# Designing a minibinder for a Vibrio GIY-YIG nuclease family protein

The target, a GIY-YIG nuclease family protein from Vibrio: MNPGYIYIMEDQSNCNIVKVGYSEDPIQRLRQLYTTGTPLPYIITYLWGVKDMLNAERVAHAVLEGHRVNPNREFFYIVPPMSNLPGQYCPDTCDCYLYTLAGLIEERFSDCNIEAIPIDLNWFKQKYAERLQLFPEGVKGFT

The starting minibinder: QLSPEEKREFLRRVFDLVMNYDLSEEELEALVREHAREFGIPEEAVARAFRIMRQLRAIREAMQ

The binder's first and third helices face a target helix running from Asp92 to Thr100, with nearby loop residues Val79, Met82, Leu85, Tyr89 and Cys90. All structures and binding effects here are computed, not measured.

Each variant is compared with its parent, the best design so far. Mutated positions are the binder's, and the residues they touch are the target's.

## 1. A62K

Problem: Ala62, in helix 3, rests on Leu85. Is A62K predicted to bind more strongly?

Solution: No, it appears far weaker, and no reliable complex emerges. A long, charged lysine probably fits poorly against this hydrophobic loop residue.

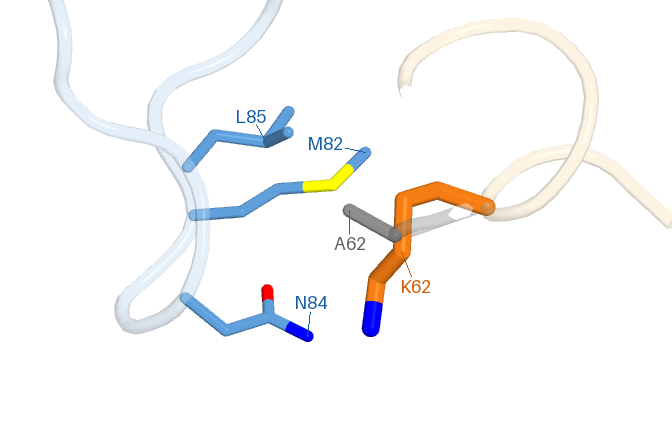
A62K near target Met82, Asn84 and Leu85, with the old side chain gray, the new one orange and target residues blue. In every panel, a dashed line is a polar contact in that particular model; the text follows the consensus of the predictions, so the two can differ.

## 2. R8K

Problem: Arg8, in helix 1, has no steady target contact. Which label fits the prediction for R8K: beneficial, detrimental or neutral?

Solution: Neutral. Lysine keeps the charge and likewise finds no lasting partner.

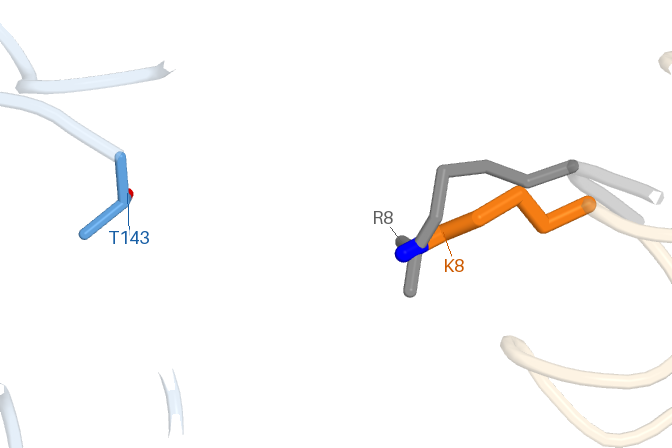
R8K with target Thr143.

## 3. I52V

Problem: Ile52, in helix 3, lies against Asp92 and Thr93. What is the computed verdict on I52V?

Solution: Strongly beneficial, making this the new parent. Valine, one carbon smaller, touches only Asp92 here. Less bulk may let the helices settle together.

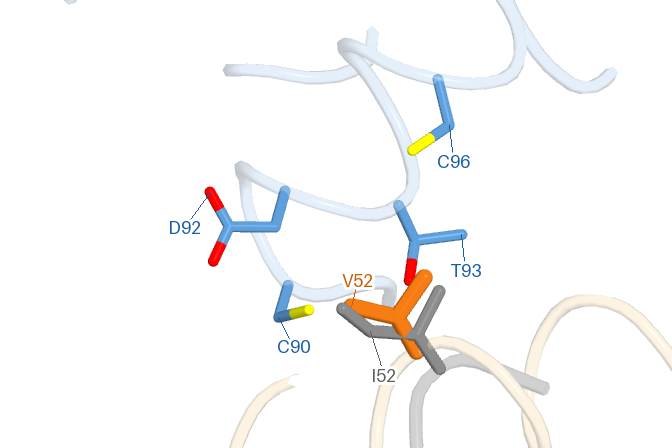
I52V with target Cys90, Asp92, Thr93 and Cys96.

## 4. E5L/L11Q/M19F/Q55M

Problem: In helix 1, Glu5 has no steady partner, Leu11 touches Asp92 and Met19 grazes Tyr97. In helix 3, Gln55 contacts Tyr89 and hydrogen-bonds to Thr93 and the Cys90 backbone. After E5L/L11Q/M19F/Q55M, does predicted binding go down?

Solution: Yes, steeply, and the binder's placement becomes uncertain. Methionine cannot reproduce Gln55's hydrogen bonds, but any of the four mutations could be responsible.

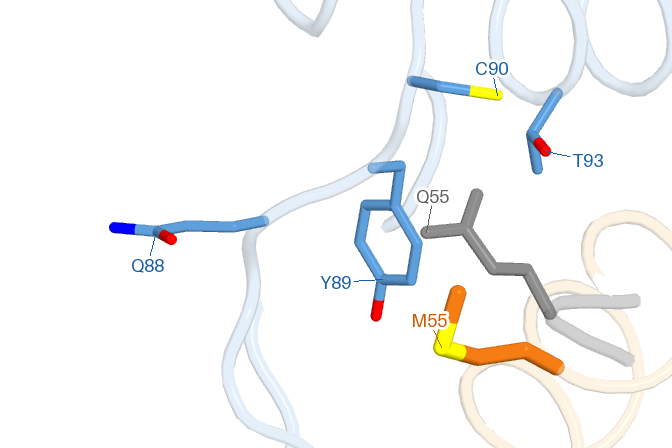
Q55M, overlaid on the parent's pose, with target Gln88, Tyr89, Cys90 and Thr93.

## 5. Q55E

Problem: Gln55 touches Tyr89 and hydrogen-bonds to Thr93 and the Cys90 backbone. Is Q55E modelled as stronger or weaker than the parent?

Solution: Stronger, so it is carried forward. Glutamate keeps these contacts and also presses against Cys90. With the same reach, its carboxylate may accept hydrogen bonds better.

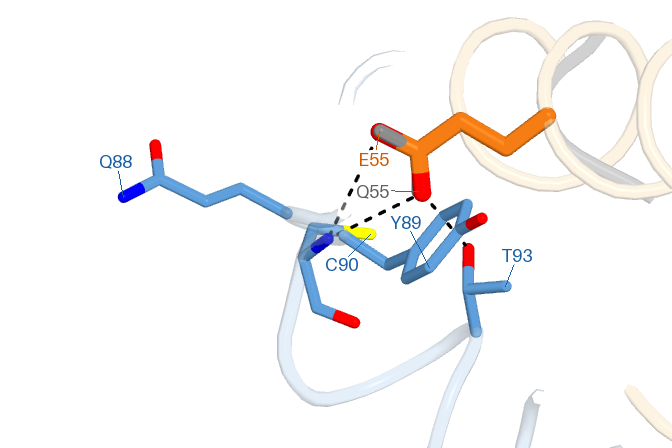
Q55E with target Gln88, Tyr89, Cys90 and Thr93.

## 6. E55D

Problem: Glu55 bridges Thr93 and the Cys90 backbone beside Tyr89. What is the expected outcome of E55D?

Solution: Probably diminished binding. Aspartate holds Tyr89 and Thr93 but loses Cys90, and binder Leu56 slips off Thr93. The charge is unchanged, so the shorter reach is the likely cause.

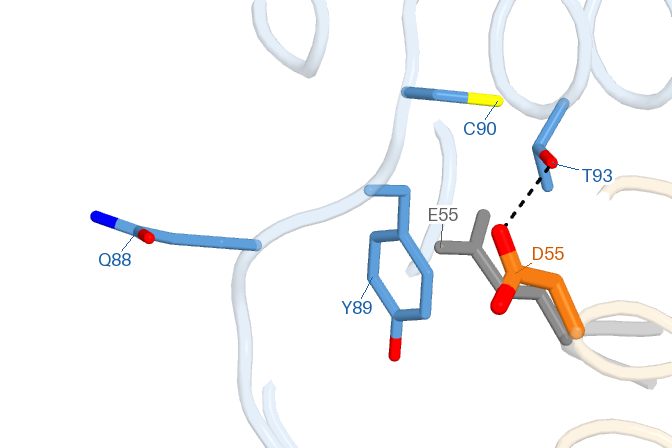
E55D with target Gln88, Tyr89, Cys90 and Thr93.

## 7. E29R/V32I/I41L/I59L

Problem: Glu29 and Val32 in helix 2 and Ile41 in a loop make no steady target contacts. Ile59, in helix 3, nestles among Val79, Tyr89 and Tyr97. Is E29R/V32I/I41L/I59L predicted to bind more strongly?

Solution: No, it appears much weaker. Leu59 trades Tyr97 for Leu85, while the other three stay off the interface. Leucine's different branching may matter, but so could changes within the binder's fold.

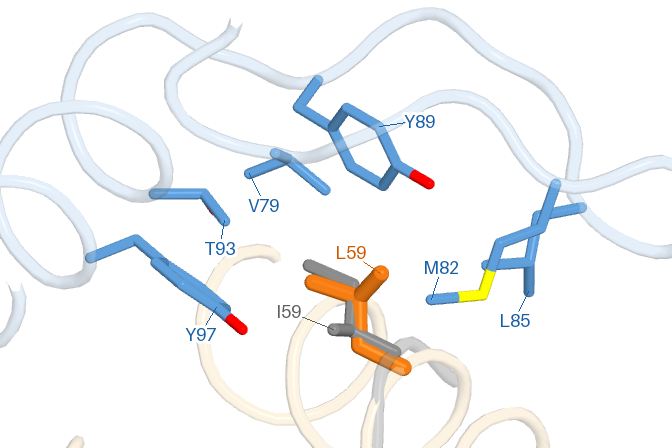
I59L with target Val79, Met82, Leu85, Tyr89, Thr93 and Tyr97.

## 8. L56K

Problem: Leu56, in helix 3, leans on Thr93. Is L56K computed to be beneficial, detrimental or neutral?

Solution: Severely detrimental, with no dependable binding arrangement. Lysine probably puts a charge where nonpolar packing is needed.

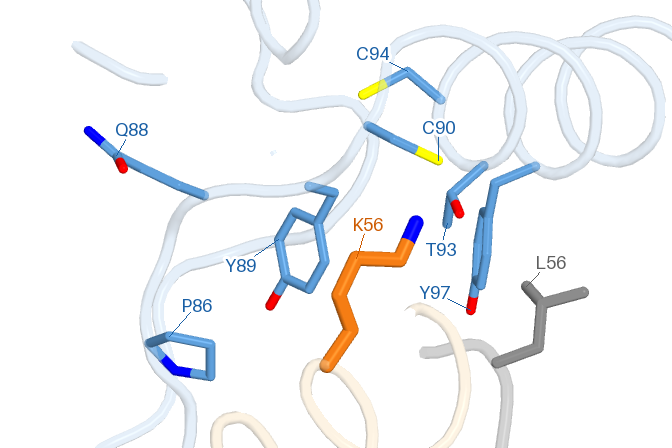
L56K, overlaid on the parent's pose, with target Pro86, Gln88, Tyr89, Cys90, Thr93, Cys94 and Tyr97.

## 9. E55R

Problem: Glu55 sits against Tyr89, with hydrogen bonds to Thr93 and the Cys90 backbone. What is the predicted verdict on E55R?

Solution: Highly detrimental, and the complex is no longer well defined. Arginine is longer, positive and a hydrogen-bond donor, at a spot that seems to favor an acceptor.

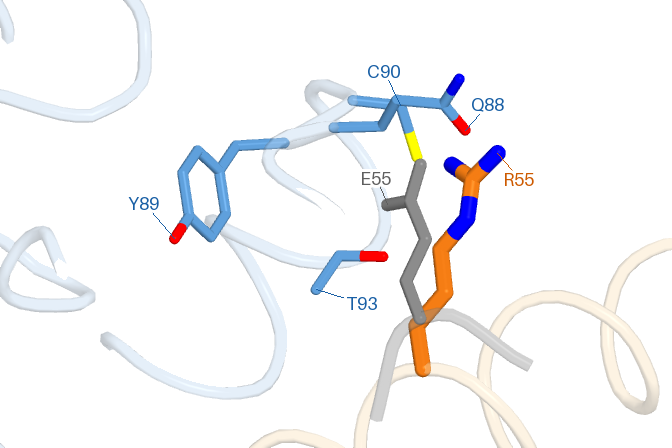
E55R with target Gln88, Tyr89, Cys90 and Thr93.

## 10. V52W

Problem: Val52 meets Asp92 and, in the current parent, Thr93. Does modelled binding drop after V52W?

Solution: Yes, sharply, leaving no convincing pose. Valine outperforms both isoleucine and tryptophan, which suggests a tight space.

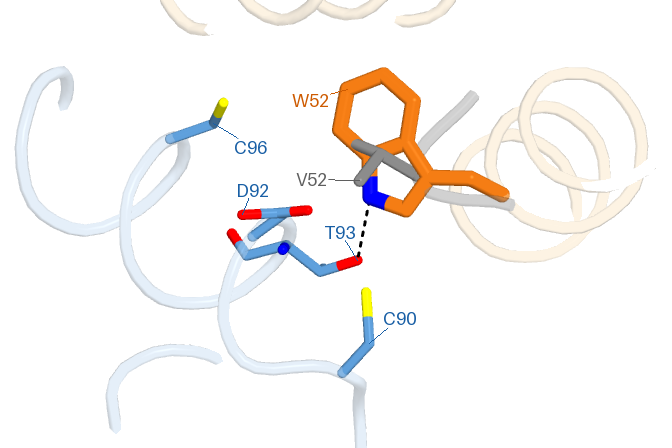
V52W with target Cys90, Asp92, Thr93 and Cys96.

## 11. A62M

Problem: Ala62 now touches both Met82 and Leu85. Is A62M predicted to be stronger or weaker than the parent?

Solution: Far weaker, although methionine keeps both neighbors and reaches Asn84. Since charged and nonpolar replacements both fare badly, size is the likely obstacle.

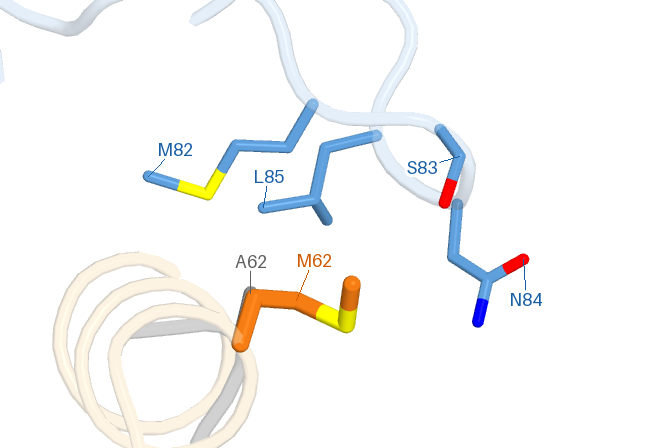
A62M with target Met82, Ser83, Asn84 and Leu85.

## 12. K7E

Problem: Lys7, in helix 1, forms a salt bridge with Asp92. What outcome is expected for K7E?

Solution: Probably unchanged binding, so the parent stays. Glutamate places a like charge near Asp92 at little apparent cost, suggesting the salt bridge contributes little.

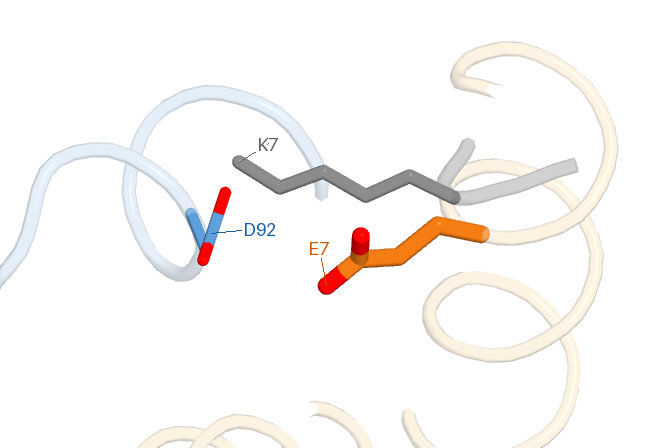
K7E with target Asp92.

## 13. K7W

Problem: Lys7 still pairs with Asp92. Is K7W predicted to bind more strongly?

Solution: Yes, and it becomes the parent. Tryptophan hydrogen-bonds to Asp92 and lies against it. A broad ring with an NH donor may offer more here than a flexible charge.

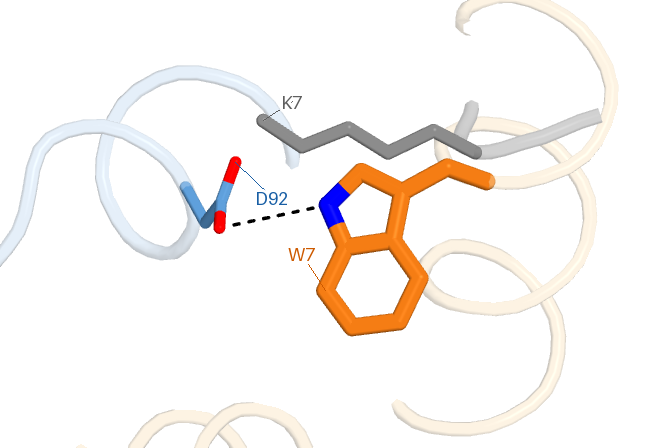
K7W with target Asp92.

## 14. Q1G/F15A/N20A/F50Y

Problem: Phe15, in helix 1, covers Cys96, Tyr97 and Thr100. Gln1 at the terminus, Asn20 in helix 1 and Phe50 in helix 3 lack steady target contacts. Which predicted label suits Q1G/F15A/N20A/F50Y: beneficial, detrimental or neutral?

Solution: Beneficial, and all four are kept. Ala15 touches only Cys96, and the other three remain out of contact. Binder Arg8 now meets Asp95, and Arg12 gains a salt bridge to Asp95 and a hydrogen bond to Tyr46, though Glu55 loses its Cys90 backbone bond. Removing the ring may let helix 1 reseat, but no single mutation can be credited.

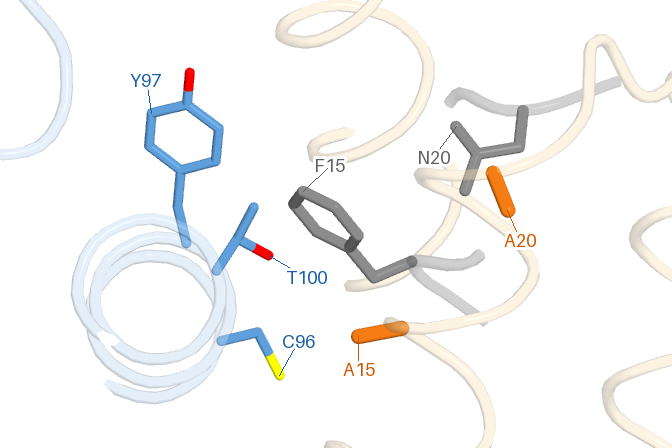
F15A and N20A with target Cys96, Tyr97 and Thr100.

## 15. R8K

Problem: Arg8 now rests against Asp95. What is the computed verdict on R8K in this setting?

Solution: Neutral, so arginine stays. Lysine makes the same contact, and either long, positive side chain seems adequate.

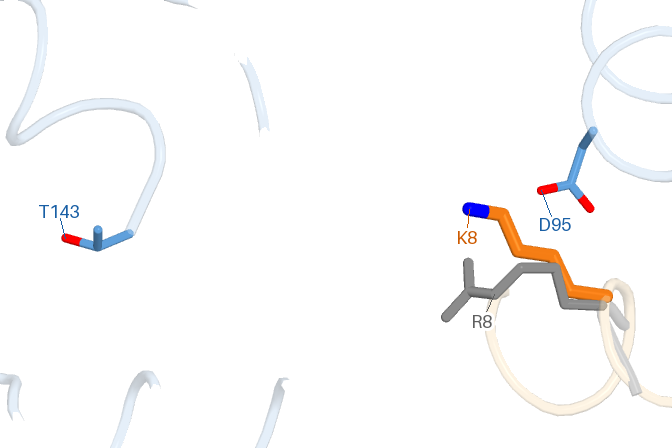
R8K with target Asp95 and Thr143.

## 16. L56F

Problem: Leu56 now contacts Thr93, Cys96 and Tyr97. Does predicted binding fall with L56F?

Solution: No, it stays about level, and leucine is retained. Phenylalanine keeps Cys96 and Tyr97 but loses Thr93, while binder Met19 leaves Tyr97. The position seems to tolerate a larger nonpolar group without benefiting.

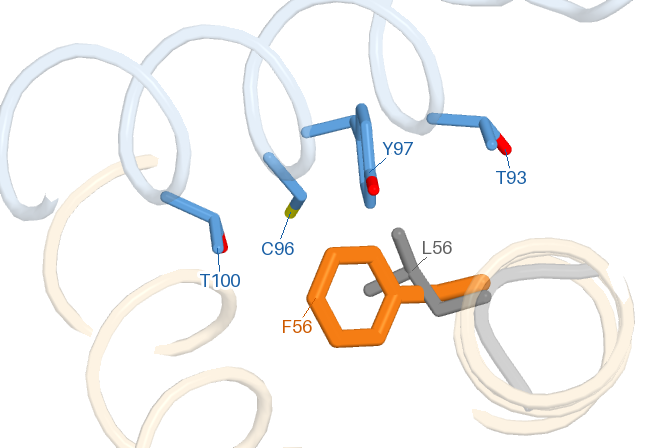
L56F with target Thr93, Cys96, Tyr97 and Thr100.

## The best design

Variant 14, carrying Q1G/K7W/F15A/N20A/F50Y/I52V/Q55E, is the best overall. It is predicted to bind far better than the start, with a confidently modelled interface.

Its sequence: GLSPEEWREFLRRVADLVMAYDLSEEELEALVREHAREFGIPEEAVARAYRVMRELRAIREAMQ

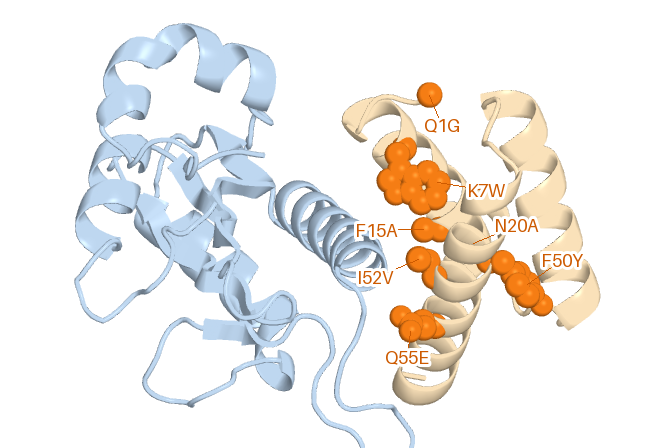
The final complex, with the target pale blue, the binder pale orange and side chains that differ from the start as orange spheres.

## What this target wants

On binder helix 3, the predictions favor small side chains at 52, facing Asp92 and Thr93, and at 62, facing Met82 and Leu85. Position 55 does best with glutamate hydrogen-bonding to Thr93. Position 56 suits leucine or phenylalanine against Cys96 and Tyr97. Ile59 fills the patch formed by Val79, Tyr89 and Tyr97, though it is never varied alone.

On helix 1, they favor tryptophan at 7 against Asp92, and accept arginine or lysine at 8. The best design also has alanine at 15 against Cys96 and Arg12 engaging Asp95 and Tyr46, features that arise within a combined variant.

The predictions argue against bulk at 52 or 62, lysine at 56, and aspartate or arginine at 55. Here, a snug fit appears to count for more than added contacts.